Designing a minibinder for an L-2-amino-thiazoline-4-carboxylic acid hydrolase

The target is L-2-amino-thiazoline-4-carboxylic acid hydrolase from a Thermoproteota archaeon, possibly just one domain of it.

Target sequence: MELGQQAQLRAEEAARIYAEIAERAFFKHTLDELRKVVGTKAAAVLVFRIVKTSMREAVEEVLPRGMVRDPLDAMMLCYKLFAAAGFPFEVEVVSDNTFRVAKCPHYRFTGRDPVACVACAATKAGALEALTGRSVAVVLEDGTRLGPRDAEIVVRRLTHMPSGDKYCTFKLELPREAGSKGEG

Starting binder: MKKIKKFNAKSFLFFFFLNFLEQLLDVLIPLSPGNPKERKKYQKRRDSFRKKKKEWRKLFKKR

Predicted structure:
């Protein structure tokens, strides 16, 4: 009993350390090192791909794929998962397809290098794919697209705190459904 | 309400970290030098992380 409790406590300490190492890897070191080899744009794309796949598969290990139908509901659950993992965001729902982040736990990295927010975009996209079962892309303020061209869900970043805005504001789009209705 | 238990968060983080290492090596293997011996070393390291992930999955599933 006492040995099992100690093993559990050490597993909890290890998980916290892994979270800190993972945060530095995602938001600083991997981007910095890849940038030196392939340049900023390519490095950002690679970081996005690495982190998105990693997050999607991790969520699928602990929650059933496709368990949340509505994209906004899935995003709010995603932020609850992040908070439970030690990364609380301050998030506000603005409308049925729009939310904003007022406080980001990763700002100590992204404030110094706003390109690092591709890792944040990737965690959202990966978790959202796992929770909804639908493909996800992210479109940044300048029109830069990360992820599949034909994604079923698009997360559009409208404003960006590290770039000087008060909030990171995101709009969730369903281009196939909107396109179908728009043709009529 | 969906229950996000403390244990599930730890398993989530552990899978995320191992997945990240595996994916990072998958990206790095094609960028490595053309030396087949060095490329094989990276592949062995990736396979080791896959094995650790399998072992952890078994422990998680036994709950």
């Amino acid at each position: 009993m006492e040995l099992g409790q100690q093993a559990q406590l050490r597993a909890e300490e290890a998980a916290r350390i892994y979270a800190e190492i993972a945060e530095r890897a995602f938001f600083k070191h991997t981007l910095d090192e890849l940038r030196k080899v392939v340049g900023t744009k390519a490095a950002a794309v690679l970081v996005f791909r690495i982190v998105k796949t990693s997050m999607r598969e991790a969520v699928e290990e602990v929650l059933p794929r496709g368990m949340v139908r509505d994209p906004l509901d899935a995003m709010m659950l995603c932020y609850k998962l992040f908070a439970a993992a030690g990364f609380p965001f301050e998030v506000e729902v603005v409308s049925d397809n729009t939310f904003r982040v007022a406080k980001c736990p990763h700002y100590r990295f992204t404030g110094r290098d706003p390109v690092a927010c591709v890792a944040c975009a990737a965690t959202k996209a990966g978790a959202l794919e796992a929770l909804t079962g639908r493909s996800v892309a992210v479109v940044l303020e300048d029109g830069t697209r990360l992820g599949p061209r034909d994604a079923e869900i698009v997360v559009r970043r409208l404003t960006h705190m590290p770039s000087g805005d008060k909030y990171c504001t995101f709009k969730l789009e369903l281009p196939r459904e909107a396109g179908s209705k728009g043709e009529g | 309400m969906k229950k996000i238990k403390k244990f599930n968060a730890k398993s989530f983080l552990f899978f995320f970290f191992l997945n990240f290492l595996e994916q990072l090596l998958d990206v790095l293997i094609p960028l490595s030098p053309g030396n087949p011996k060095e490329r094989k070393k990276y592949q062995k390291r990736r396979d080791s992380f896959r094995k650790k992930k399998k072992e952890w999955r078994k422990l998680f599933k036994k709950r």

Every structure and binding outcome here is a computed prediction, with no measurement behind it.

1. The binder's I4 rests on target L77, K80 and L81, its L13 on target A19 and A85, and its F16 among target F26, V51, S54, M55, A58 and T123. Is I4->V/L13->W/F16->W going to bind the target worse? Prediction: yes, worse. The mutant cannot be placed reliably on the target. Tryptophan may be too bulky at 13 or 16, though no single edit can be blamed. The starting binder remains the working design.

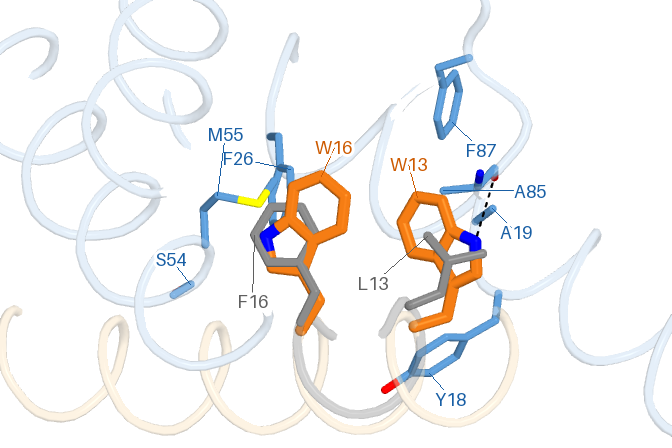
F16->W and L13->W near target Y18, F26, M55 and A85, with old side chains gray, new ones orange and target residues blue. In every panel, a dashed line is a polar contact in that particular model; the discussion ignores those that don't recur across predictions.

2. The binder's N19 lies against target S54 and hydrogen bonds with it. Is the N19->S mutant a stronger or weaker binder than the working design? Prediction: stronger. Serine keeps a backbone hydrogen bond to S54 and adds a hydrogen bond to target E57, which also gains a salt bridge with binder K53. A short hydroxyl side chain seems to suit this polar spot. The edit is kept.

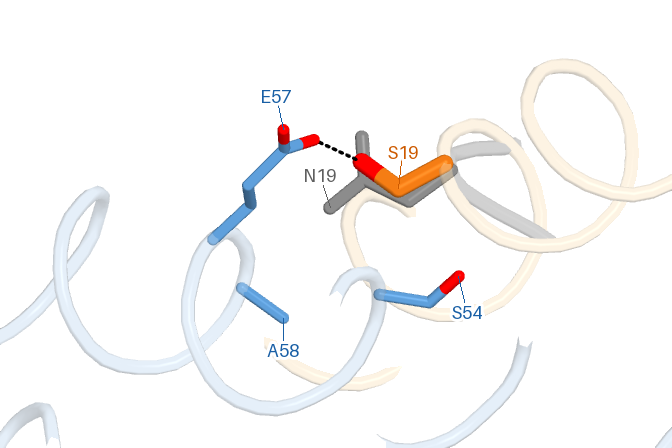
N19->S beside target S54, E57 and A58.

3. The binder's K3 grazes target M67, while its F7 meets target V62, L81 and A84, its F17 target Y18, A22 and F26, and its L31 target V38. Is binding diminished in K3->E/F7->W/F17->G/L31->K? Prediction: no, it is about the same. Positions 3, 7 and 31 lose touch with the target, and G17 only brushes Y18. New contacts may compensate, from binder I4 to target K80 and A84 and from binder N8 to the backbone of target V62. The edits are dropped.

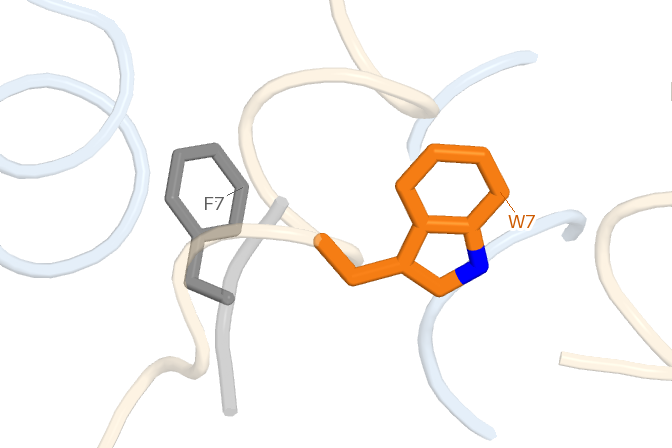
F7->W, with the old binder laid onto the new pose and no target residue close enough to draw.

4. The binder's K10 leans on target A15. Is K10->N going to bind worse? Prediction: no, about equally. Asparagine touches the same alanine, so lysine's charge and length appear to matter little here. The working design keeps K10.

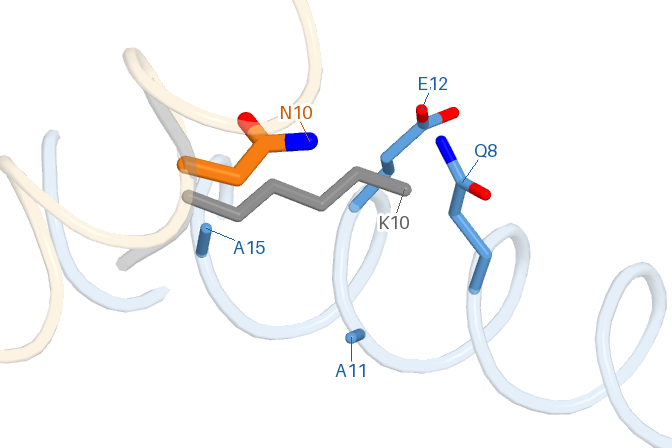
K10->N near target Q8, A11, E12 and A15.

5. The binder's F15 covers target A58, E61 and V62. Its F16 sits among target F26, V51, S54, M55 and A58, and its F20 among target A25, F26, T30, I50 and V51, with a backbone hydrogen bond to S54. Is F15->K/F16->N/F20->H stronger or weaker than the working design? Prediction: much weaker. No trustworthy binding position emerges. Polar side chains probably cannot replace three rings buried against a largely nonpolar surface, and the mutant is discarded.

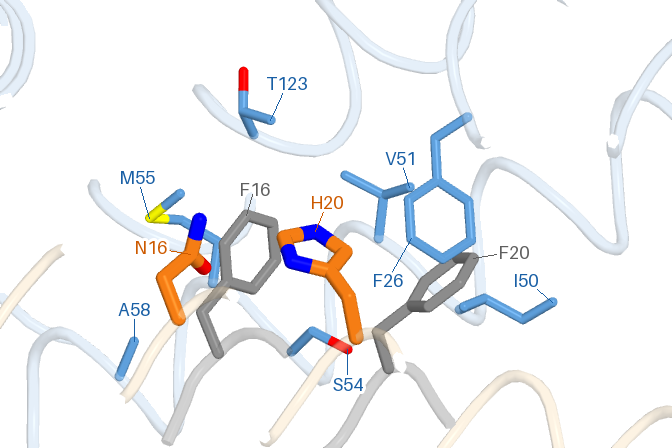
F20->H and F16->N among target F26, I50, V51, S54 and M55.

6. The next edit changes only binder F15, the ring over target A58, E61 and V62. Is binding diminished in F15->D? Prediction: yes, diminished. Again the model finds no dependable fit. Like the earlier lysine, aspartate puts a charge where a nonpolar ring seems to be needed, and target E61 may also repel it. F15 stays.

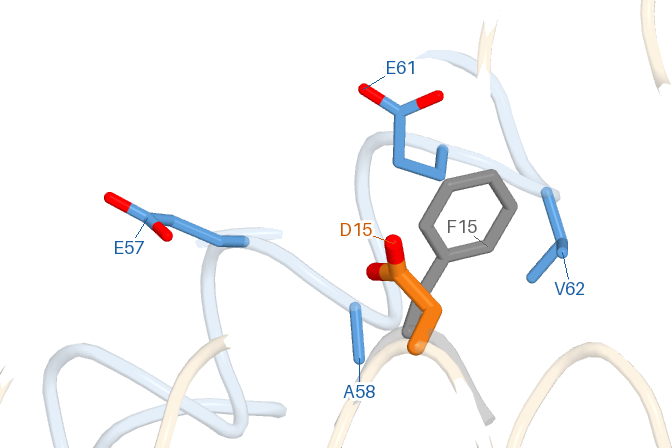
F15->D beside target E57, A58, E61 and V62.

7. The binder's K3 skims target M67, its A9 faces target A84, its F12 nestles among target M55, A58, V59, V62 and A85, and its V27 touches target L46 and I50. Is K3->I/A9->F/F12->L/V27->L going to bind worse? Prediction: yes, far worse. The modelled complex is too uncertain to show contacts. Crowding at 9 or an underfilled pocket at 12 could be responsible, which suggests that shape matters even when every new side chain is hydrophobic. None is kept.

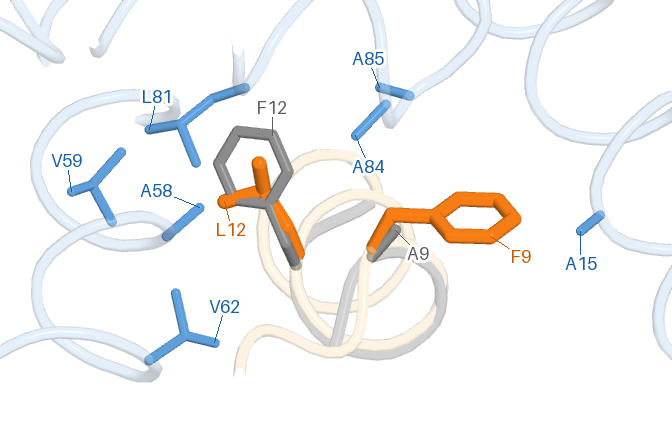
F12->L and A9->F near target A58, V59, V62, A84 and A85.

8. The binder's F7 lies against target V62, L81 and A84. Is F7->H stronger or weaker than the working design? Prediction: stronger. Histidine makes no lasting contact, but binder I4, A9 and F12 pick up target K80, A85 and L81, respectively. The neighbors may settle closer without phenylalanine. The earlier tryptophan also lost contact, with no overall gain, but it came with other edits. H7 is carried forward.

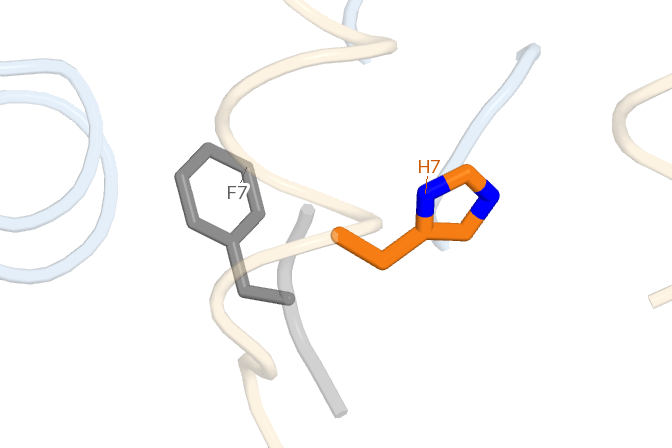
F7->H, with the old binder overlaid on the new pose and no target residue near enough to show.

9. The binder's Q23 touches target I50 and T53, while its F49 and W56 have no regular target partner. Is binding diminished in Q23->N/F49->Y/W56->F? Prediction: no, it is enhanced. N23 hydrogen bonds to target S54 and E57, and binder L24 now reaches target I50. Y49 and F56 remain out of contact. The shorter amide plausibly fits the polar patch better, but its share of the gain is unknown. All three edits are kept.

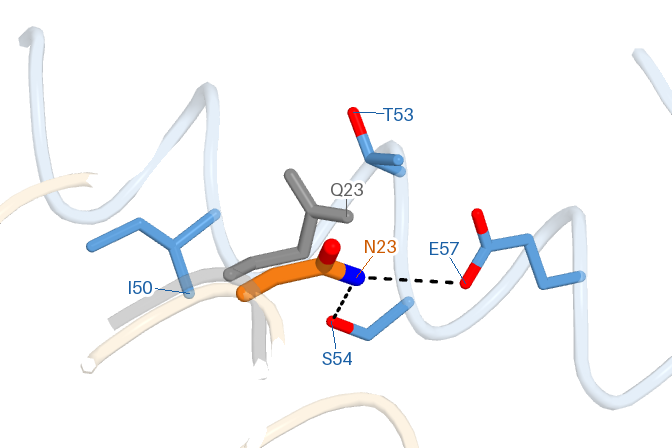
Q23->N near target I50, T53, S54 and E57.

10. The binder's L13 now rests on target A85 and F87. Is L13->M going to bind worse? Prediction: no, about equally. Methionine keeps both contacts and adds target A19, while binder A9 loses target A85. The site seems to accept a flexible nonpolar chain, whatever trouble the bulkier tryptophan may have caused. L13 stays.

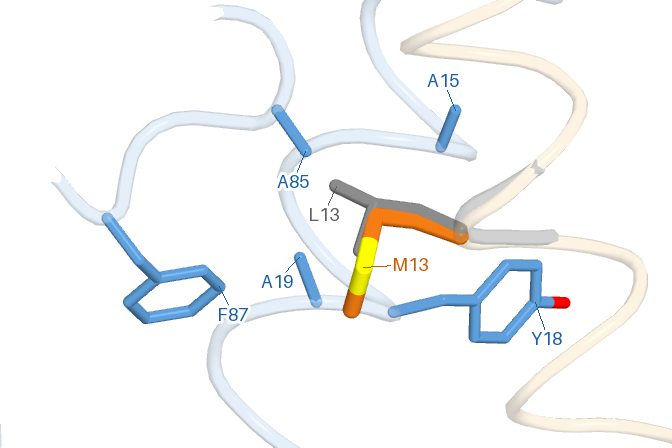
L13->M among target A15, Y18, A19, A85 and F87.

11. The binder's F14 and L21 make no consistent contact, its L24 touches target I50, and its F60 touches target V62. Is F14->M/L21->Y/L24->Y/F60->Y stronger or weaker than the working design? Prediction: stronger. M14 meets target Y18, Y21 grazes target A25, Y24 spans target T30, L34 and I50, and Y60 stays on V62. Binder I4 gains target L63, though binder F17 loses target A22. Broader coverage may explain the result, and the four edits go forward together.

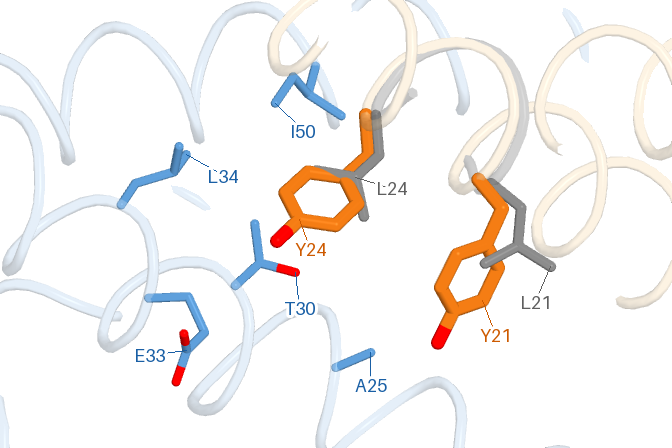
L24->Y and L21->Y near target A25, T30, L34 and I50.

12. The binder's R57 lies along target E61 and forms a salt bridge with it. Is binding diminished in R57->M? Prediction: yes, diminished. Methionine still touches E61 but cannot pair with its charge, which is the likely cost. Binder I4 also loses target L63, and binder F16 loses target A58. R57 is retained.

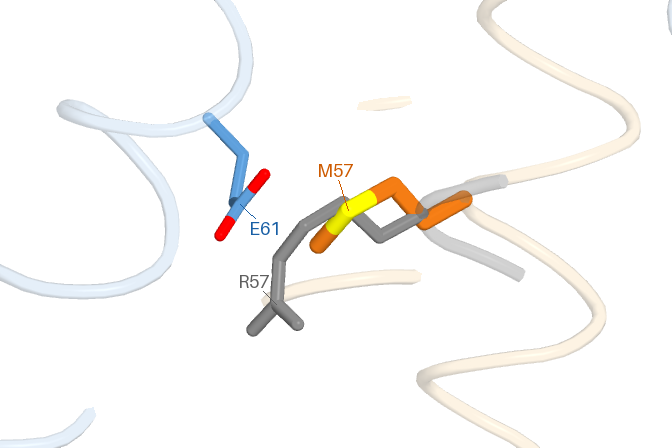
R57->M beside target E61.

13. The binder's K2 touches target M67, its N8 and S11 just brush target V62, and its L59 has no partner. Is K2->P/N8->D/S11->A/L59->E going to bind worse? Prediction: no, better. P2 contacts both M67 and target L77, while D8, A11 and E59 add no contacts. Binder I4 loses target L63, and binder L13 loses target A85. Proline's nonpolar ring may suit its neighbors, but the contacts do not clearly explain the gain. All four edits are kept.

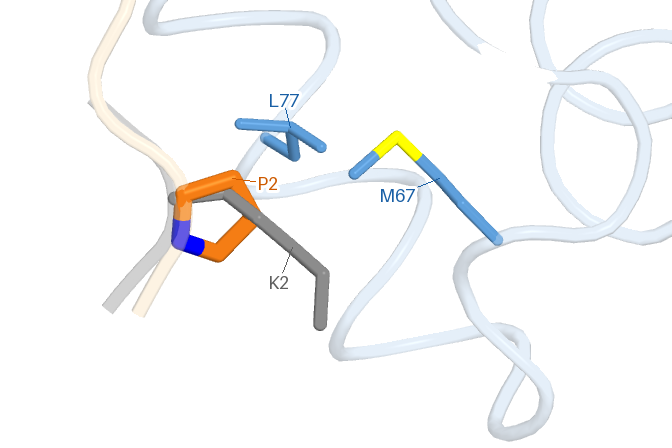
K2->P beside target M67 and L77.

14. The binder's F17 rests on target Y18 and A22, while its K10, L25 and S32 currently hold no contact. Is K10->N/F17->I/L25->Y/S32->F stronger or weaker than the working design? Prediction: stronger. Binder I17 keeps both partners and adds target L3 and I17. N10 meets target A11 and E12, Y25 hydrogen bonds to target E2, and F32 reaches target V37. Binder K6 bonds to the backbone of target A84, and binder L13 gains target A14 and A15, though binder F12 loses target A85. Engaging the target's N-terminal stretch probably helps, but no edit can take sole credit, and K10->N alone made little difference earlier. The set is kept.

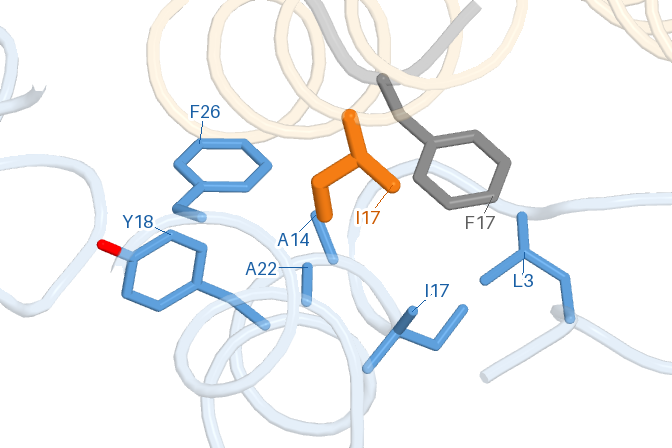
F17->I among target L3, I17, Y18 and A22.

15. The binder's P33 sits in a loop, without a stable target contact. Is binding diminished in P33->A? Prediction: no, it is essentially undiminished. Alanine makes no contact either, and binder L31 loses target V37 at little apparent cost. P33 stays.

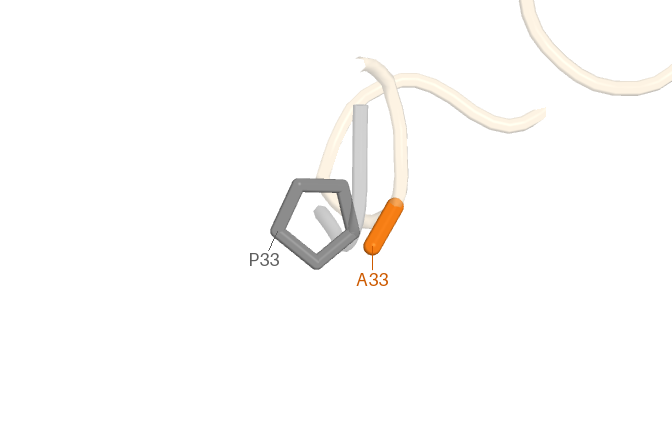
P33->A, with no target residue close enough to draw.

The best design overall is mutant 14, which has a confidently modelled interface and is predicted to bind far better than the starting binder.

Final binder: MPKIKKHDANAFLMFFILSFYENYYDVLIPLFPGNPKERKKYQKRRDSYRKKKKEFRKEYKKR

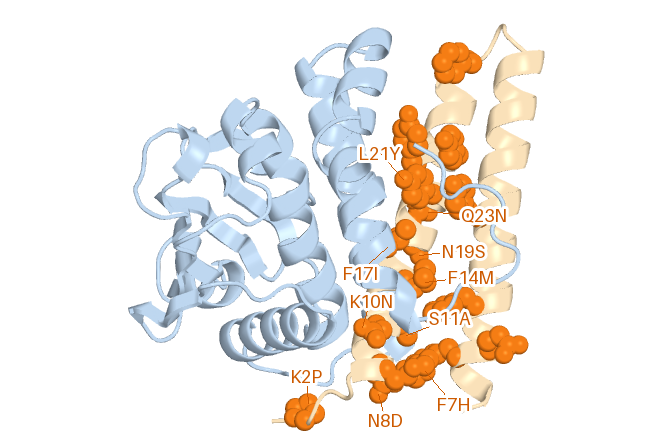
The final complex, with the target pale blue, the binder pale orange and side chains that differ from the start as orange spheres.

The predictions favor a core of phenylalanines at binder positions 12, 15, 16 and 20, covering the nonpolar target surface around F26, V51, M55, A58 and V62. Only F15 is tested alone. Around this core they favor a small residue at 9, leucine or methionine at 13, and histidine over phenylalanine at 7. They also favor short polar side chains at 19 and probably 23, facing target S54 and E57, and arginine at 57 to pair with target E61.

With evidence only from grouped edits, the predictions support widening the interface through binder P2, M14, I17, Y21, Y24, Y25 and F32. They argue against charged or polar replacements in the core and against removing the charge at 57. More tentatively, they disfavor shrinking F12 or adding bulk at 9, 13 and 16.